Scientist: The target is Pleckstrin homology-like domain family A member 2, with this sequence: MRSPGEVLREGELEKRSDSLLQVWKKKRGVLTTDRLRLFPTGPGARPKELRFHSILKVDCVERTGKYVYFTIVTTDRKEIDFRCAGESYWNASITLALIDFQNRRAMQDFRSRRERAAAAAAAAAAAAAAEQEPEAGPGGQP

The starting design is a 65-residue minibinder: MSEEDEREAEREGEEALKEVKPQYREPAREFFRRVYRNYVKNVGMSPREAREKALKEMYDVANEP

How does it sit?

Colleague: Every structure and binding outcome here is computed rather than measured. The binder's second and third helices lie along a target helix, from Ile99 to about Ala121. Residues numbered 99 and above are the target's, and those up to 65 are the binder's.

In the middle, binder Phe31 rests on Ala106, Met107 and Phe110, while Pro27, Ala28, Met58 and Val61 also gather around Phe110. Binder Glu30 and Glu64 form salt bridges with Arg113 and Arg111, respectively. Toward one end Tyr24 lies against Arg114, and toward the other Asn38 meets Ile99, Gln102 and Asn103. Each step edits the best design so far, the template.

Scientist: Would N38L disrupt binding to the target?

Colleague: No, it is predicted to enhance binding. Asn38, in helix 2, touches Ile99 and hydrogen bonds to Gln102 and Asn103. Leucine gives up those bonds but packs against the same residues, while binder Tyr39 and Glu57 gain hydrogen bonds to Asn103. A nonpolar side chain may suit this spot when its neighbors satisfy the target's amide. Binder Arg34 also ends up near the similarly charged Arg105. N38L enters the template.

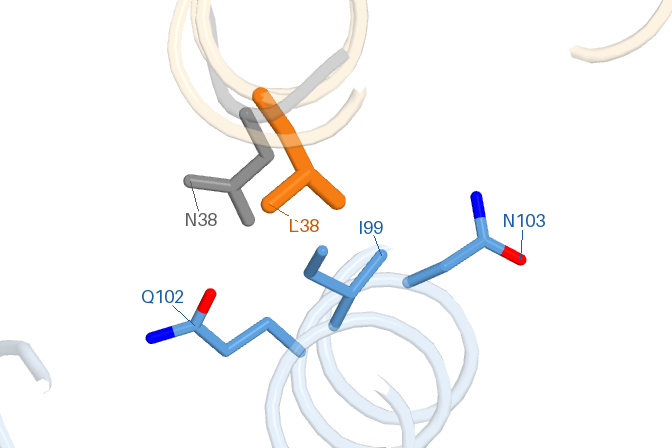
N38L beside target Ile99, Gln102 and Asn103, with the old side chain gray, the new one orange and target residues blue. These views use one predicted model apiece and draw its polar contacts as dashes; the text counts only contacts that most of the models share.

Scientist: True or false: relative to the template, Q23E, R34L and Y59L together would favor binding.

Colleague: True, as modelled. In helix 2, residue 23 shifts its contact from Ala117 to Ala121. Arg34 lies on Ala106 and pairs with Asp109, but sits close to Arg105; Leu34 only grazes Ala106. Residue 59, in helix 3, has no lasting target contact in either form. Relief of charge repulsion is plausible, though no edit can take the credit alone. All three are carried forward.

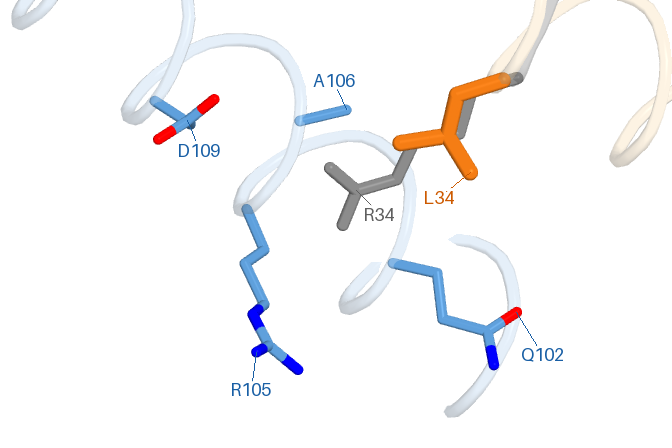
R34L with target Gln102, Arg105, Ala106 and Asp109.

Scientist: Would ordering E23D, F31Y and A62Y together give me a better binder than I have now?

Colleague: No, a far worse one is predicted, with no reliable bound arrangement. In the template, Glu23 touches Ala121, Phe31 covers the central nonpolar patch, and Ala62 in helix 3 sits against Phe110. An added hydroxyl at 31 or a large ring at 62 might not fit, but their effects cannot be separated from shortening residue 23.

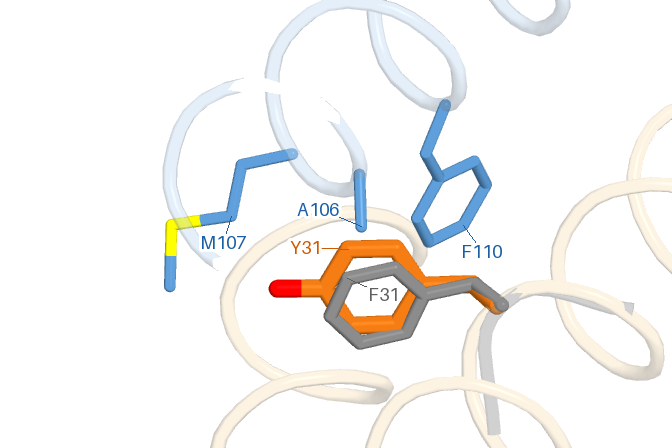
F31Y laid onto the earlier design's pose, with target Ala106, Met107 and Phe110.

Scientist: Does K41R reduce how well the binder holds onto the target?

Colleague: No, the predicted hold is about the same. Neither lysine nor arginine at this helix 2 position keeps contact with the target, and the positive charge is preserved, so the interface presumably feels little difference. The template keeps Lys41.

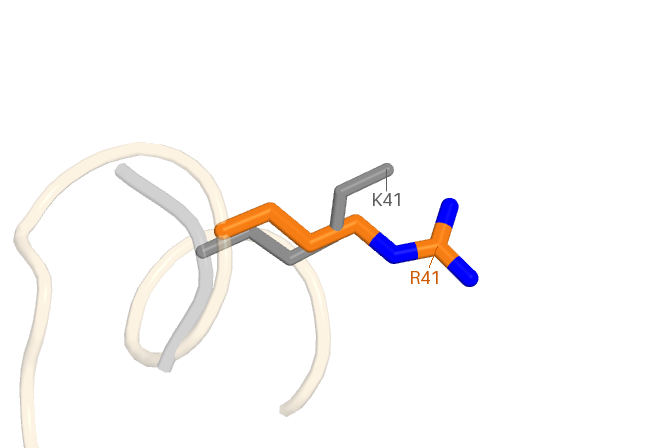
K41R, with no target residue near enough to be drawn.

Scientist: What would you expect E64W to do to the strength of binding, if anything?

Colleague: It is expected to weaken it greatly. Glu64, in the loop after helix 3, lies against Arg111 and forms a salt bridge with it, and also has a backbone hydrogen bond with Arg114. The tryptophan variant cannot be placed on the target with confidence. The likely inference is that a bulky, neutral ring cannot replace a carboxylate beside these arginines. Glu64 stays.

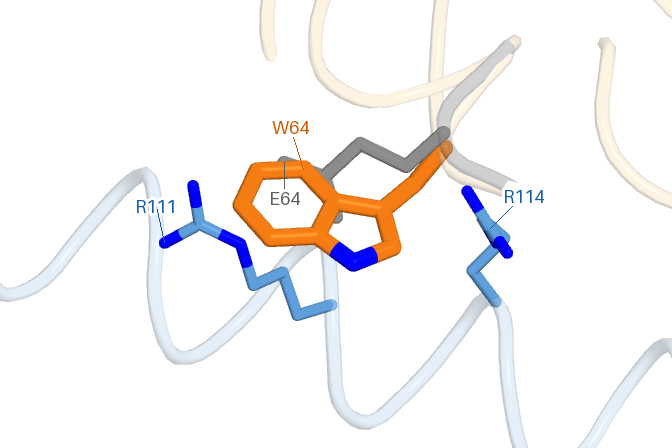
E64W overlaid on the earlier design's pose, with target Arg111 and Arg114.

Scientist: Would the L38S variant be expected to bind less well than the template?

Colleague: Yes, weaker binding is predicted. Leu38 covers Ile99, Gln102 and Asn103, whereas the small, polar serine only brushes Ile99. Binder Glu57 also loses its hydrogen bond to Asn103. New packing of Val35 on Asn103 and Val61 on Met107 apparently does not compensate.

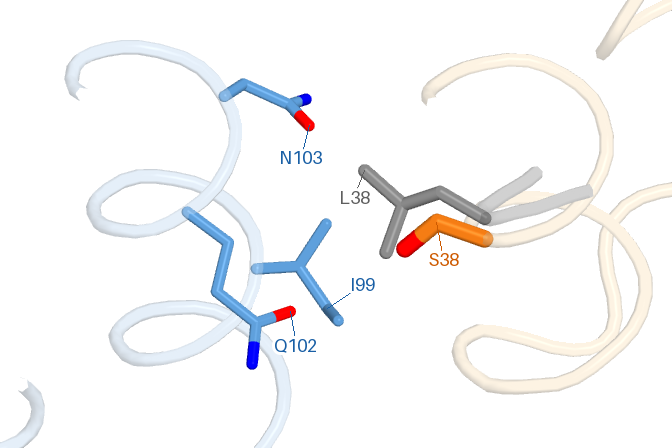
L38S with target Ile99, Gln102 and Asn103.

Scientist: Would L38A disrupt binding?

Colleague: Yes, predicted binding is badly disrupted. Alanine still meets Ile99 but no longer reaches Gln102 or Asn103. Again Val35 gains contact with Asn103 while Glu57 loses its bond there. This suggests that nonpolar character is not enough without leucine's reach. The contacts do not explain why alanine costs more than serine. Leu38 stays.

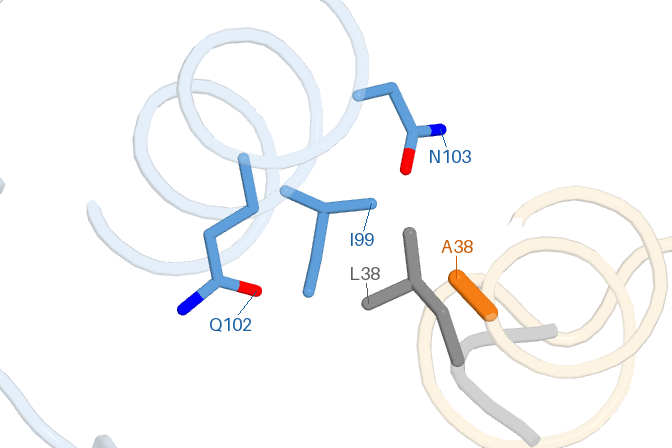
L38A with target Ile99, Gln102 and Asn103.

Scientist: True or false: combining Y24F, E26Q and F31M would favor binding.

Colleague: False; it is computed to strongly disfavor binding, leaving no dependable complex. All three sit in helix 2, where Tyr24 rests on Arg114 and Ala118, Glu26 skims Arg113, and Phe31 occupies the center. The edits remove a hydroxyl, a negative charge and an aromatic ring, respectively, and any of those losses could matter.

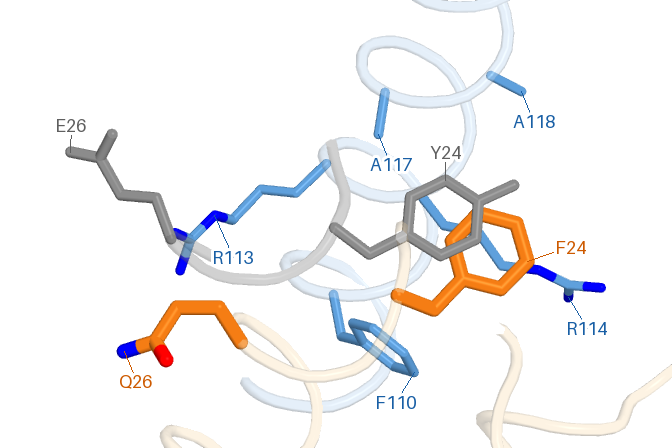
Y24F and E26Q with target Phe110, Arg113, Arg114, Ala117 and Ala118.

Scientist: Would ordering A62Q give me a better binder?

Colleague: No, a much worse binder is expected. Ala62 tucks against Phe110 and makes a backbone hydrogen bond with Arg114; with glutamine, no convincing placement emerges. A backbone bond requires close approach, so a longer, polar side chain may hold the end of helix 3 too far away.

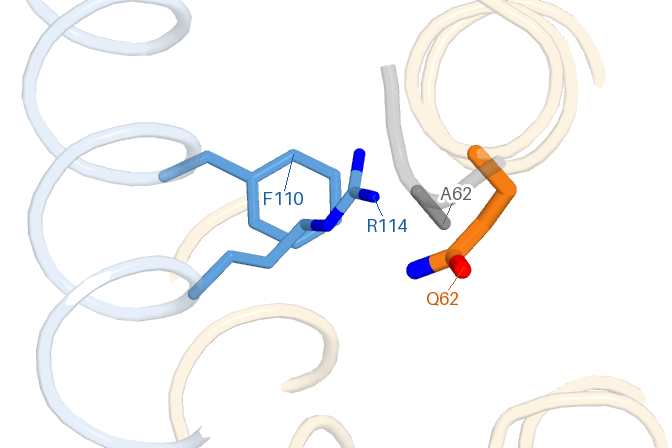
A62Q with target Phe110 and Arg114.

Scientist: Does F31E loosen the binder's hold?

Colleague: Yes, the modelled hold is sharply reduced. Phe31 spans Ala106, Met107 and Phe110, and the glutamate variant finds no clear way to sit on the target. Burying a charge against nonpolar side chains is costly, which probably compounds the loss of the ring's packing.

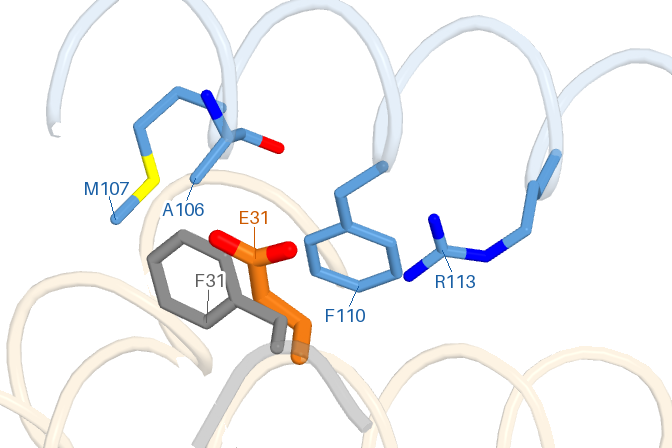
F31E with target Ala106, Met107, Phe110 and Arg113.

Scientist: What would you expect from E30L, F31H and E57L together?

Colleague: Much weaker binding is predicted, and the bound position becomes uncertain. Leucine cannot reproduce Glu30's salt bridge with Arg113, or the hydrogen bond to Asn103 made by Glu57, a helix 3 residue that also touches Met107. Histidine puts a smaller, more polar ring on the central patch. Each is a plausible cost, but this step isolates none.

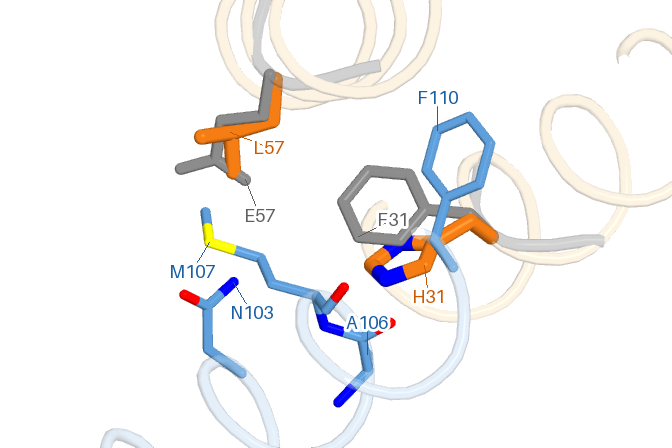
F31H and E57L laid onto the earlier design's pose, with target Asn103, Ala106, Met107 and Phe110.

Scientist: Would a variant with V35E, L38V and A62F be predicted to bind less well?

Colleague: Yes, far weaker binding is expected, with no trustworthy structure of the complex. In the template, Val35 in helix 2 lightly touches Asn103 and Ala106. Glutamate brings a charge there, valine shortens the reach of residue 38 toward Gln102 and Asn103, and phenylalanine may crowd Phe110 where Ala62 fits. The latter two ideas agree with earlier single edits, though the blame cannot be divided.

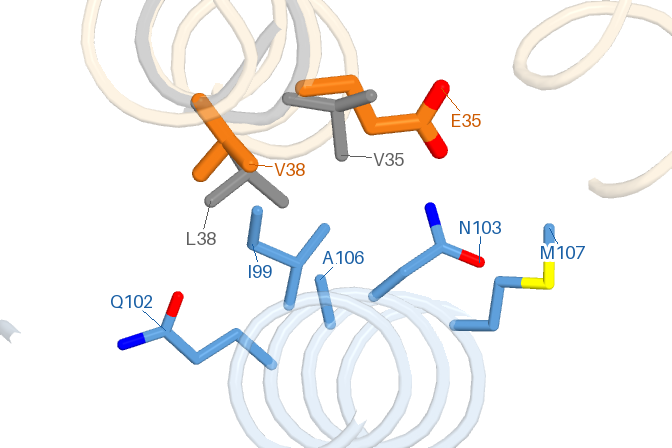
L38V and V35E overlaid on the earlier design's pose, with target Ile99, Gln102, Asn103, Ala106 and Met107.

Scientist: Would A28F, E30Y and L38I disrupt binding?

Colleague: Yes, severely, according to the prediction, which gives no settled interface. Ala28 in helix 2 lies directly against Phe110, where a ring may lack room. Tyrosine at 30 removes the charge that pairs with Arg113, and isoleucine at 38 branches closer to the backbone than leucine does. Whether isoleucine alone would be tolerated remains open.

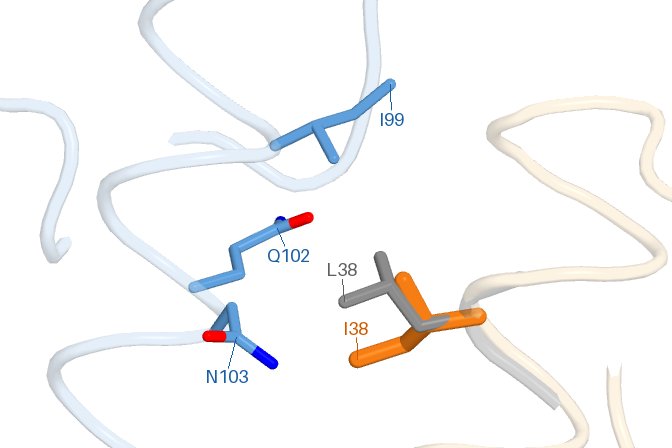
L38I laid onto the earlier design's pose, with target Ile99, Gln102 and Asn103.

Scientist: True or false: N63F would favor binding relative to the template.

Colleague: False; it is predicted to disfavor binding heavily. Asn63, at the end of helix 3, makes only glancing contact with Arg114, yet the phenylalanine variant has no reliable placement. So slight a contact does not explain so large a loss.

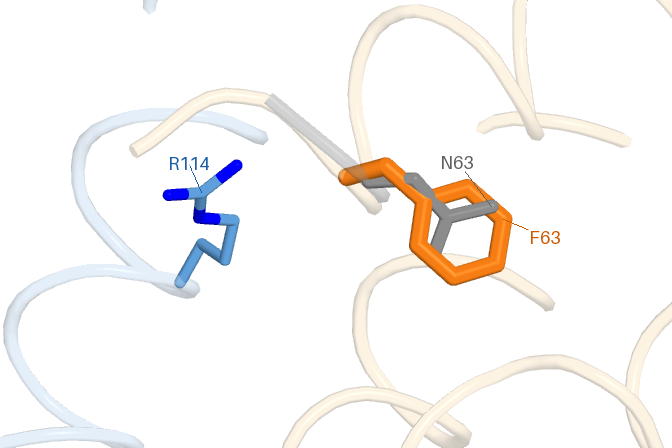
N63F overlaid on the earlier design's pose, with target Arg114.

Scientist: Would ordering F31V give me a better binder?

Colleague: No, a worse one, by the prediction. Valine still contacts Ala106, Met107 and Phe110, as phenylalanine does. Nearby, Met107 gains contact with binder Val61 and loses it with Glu57. Unlike glutamate, this nonpolar replacement preserves the complex, but it probably fills the space less completely than the ring. The template keeps Phe31.

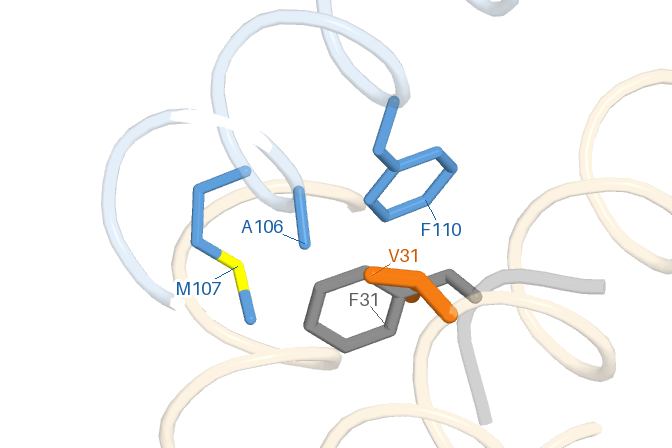
F31V with target Ala106, Met107 and Phe110.

Scientist: Do A28S, V43L and M58E reduce how well the binder holds on?

Colleague: Yes, the computed hold is greatly reduced, and where the variant sits is unclear. In the template, Ala28 presses on Phe110, Met58 in helix 3 grazes it, and Val43 in helix 2 meets Ile99. A hydroxyl and a charge may suit the surroundings of Phe110 poorly, though the larger residue at 43 could also contribute.

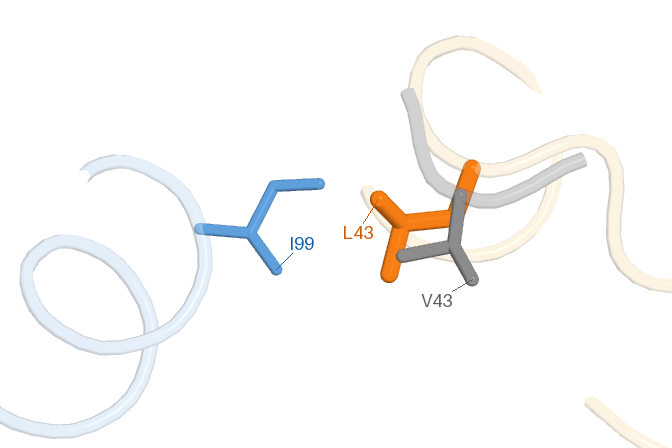
V43L laid onto the earlier design's pose, with target Ile99.

Scientist: What would you expect V35M to do to binding?

Colleague: Probably strengthen it, going by the prediction. Val35 scarcely reaches Asn103 and Ala106, whereas methionine packs against Asn103, which Leu38 in turn stops contacting. The longer, flexible side chain seems to bridge a gap that valine leaves, and methionine generally suits a helix better too. V35M joins the template.

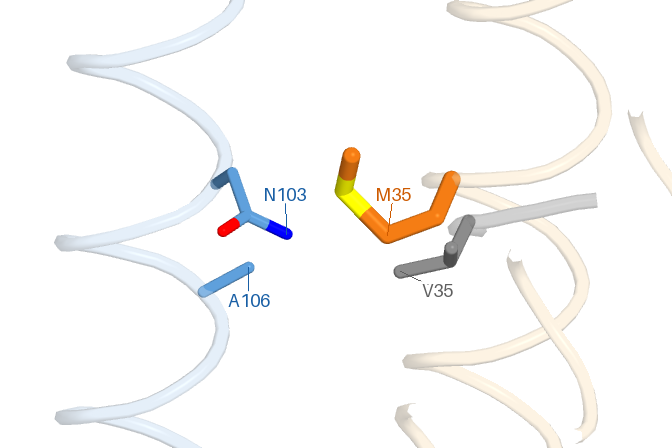
V35M with target Asn103 and Ala106.

Scientist: Would L38N, which restores the starting residue, be expected to bind less well than this template?

Colleague: Yes, much weaker binding is predicted. Leu38 now rests on Gln102, and asparagine trades that for a hydrogen bond to Asn103. Binder Glu57 loses its own bond to Asn103, and Glu64 its packing on Arg111. Serine and alanine at 38 also cost the Glu57 bond, so leucine may support an arrangement that extends beyond its own contacts. It stays.

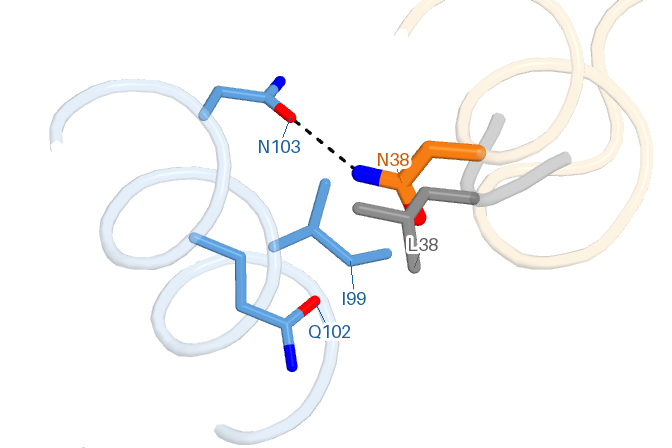
L38N with target Ile99, Gln102 and Asn103.

Scientist: Which design comes out best overall?

Colleague: The one carrying Q23E, R34L, V35M, N38L and Y59L. It is predicted to bind far better than the start, with a confidently modelled interface. Its sequence is: MSEEDEREAEREGEEALKEVKPEYREPAREFFRLMYRLYVKNVGMSPREAREKALKEMLDVANEP

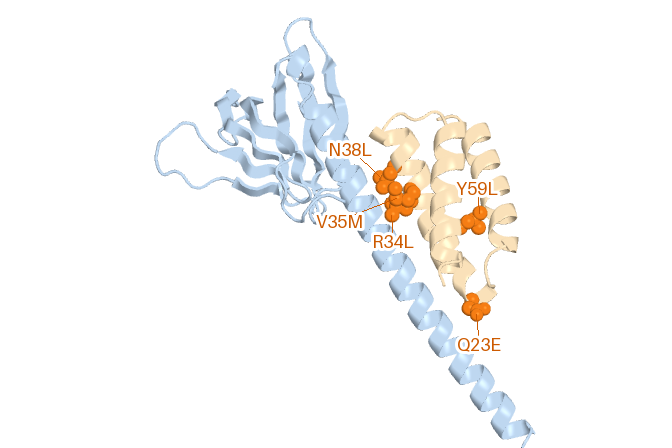
The whole final complex, with the target pale blue, the binder pale orange and side chains that differ from the start as orange spheres.

Scientist: What does this target want from a binder?

Colleague: The predictions favor a close nonpolar fit around target Ala106, Met107 and Phe110. That means phenylalanine at binder position 31, supported by Pro27, Ala28, Val61 and a small alanine at 62. Toward Gln102 and Asn103, they favor nonpolar side chains with reach, leucine at 38 and methionine at 35, while Tyr39 and Glu57 supply the hydrogen bonds to Asn103.

Along the target's arginines, the favored design pairs Glu64 with Arg111 and Glu30 with Arg113, and meets Arg114 with Tyr24 and backbone hydrogen bonds at 61 and 62. It also has no positive charge at 34, near Arg105. The evidence for 24, 28, 30, 34 and 57 is less direct, since they change only alongside other edits.

The predictions argue against a negative charge or a smaller side chain at 31, short or polar residues at 38, extra bulk at 62, and large aromatic rings at 63 or 64.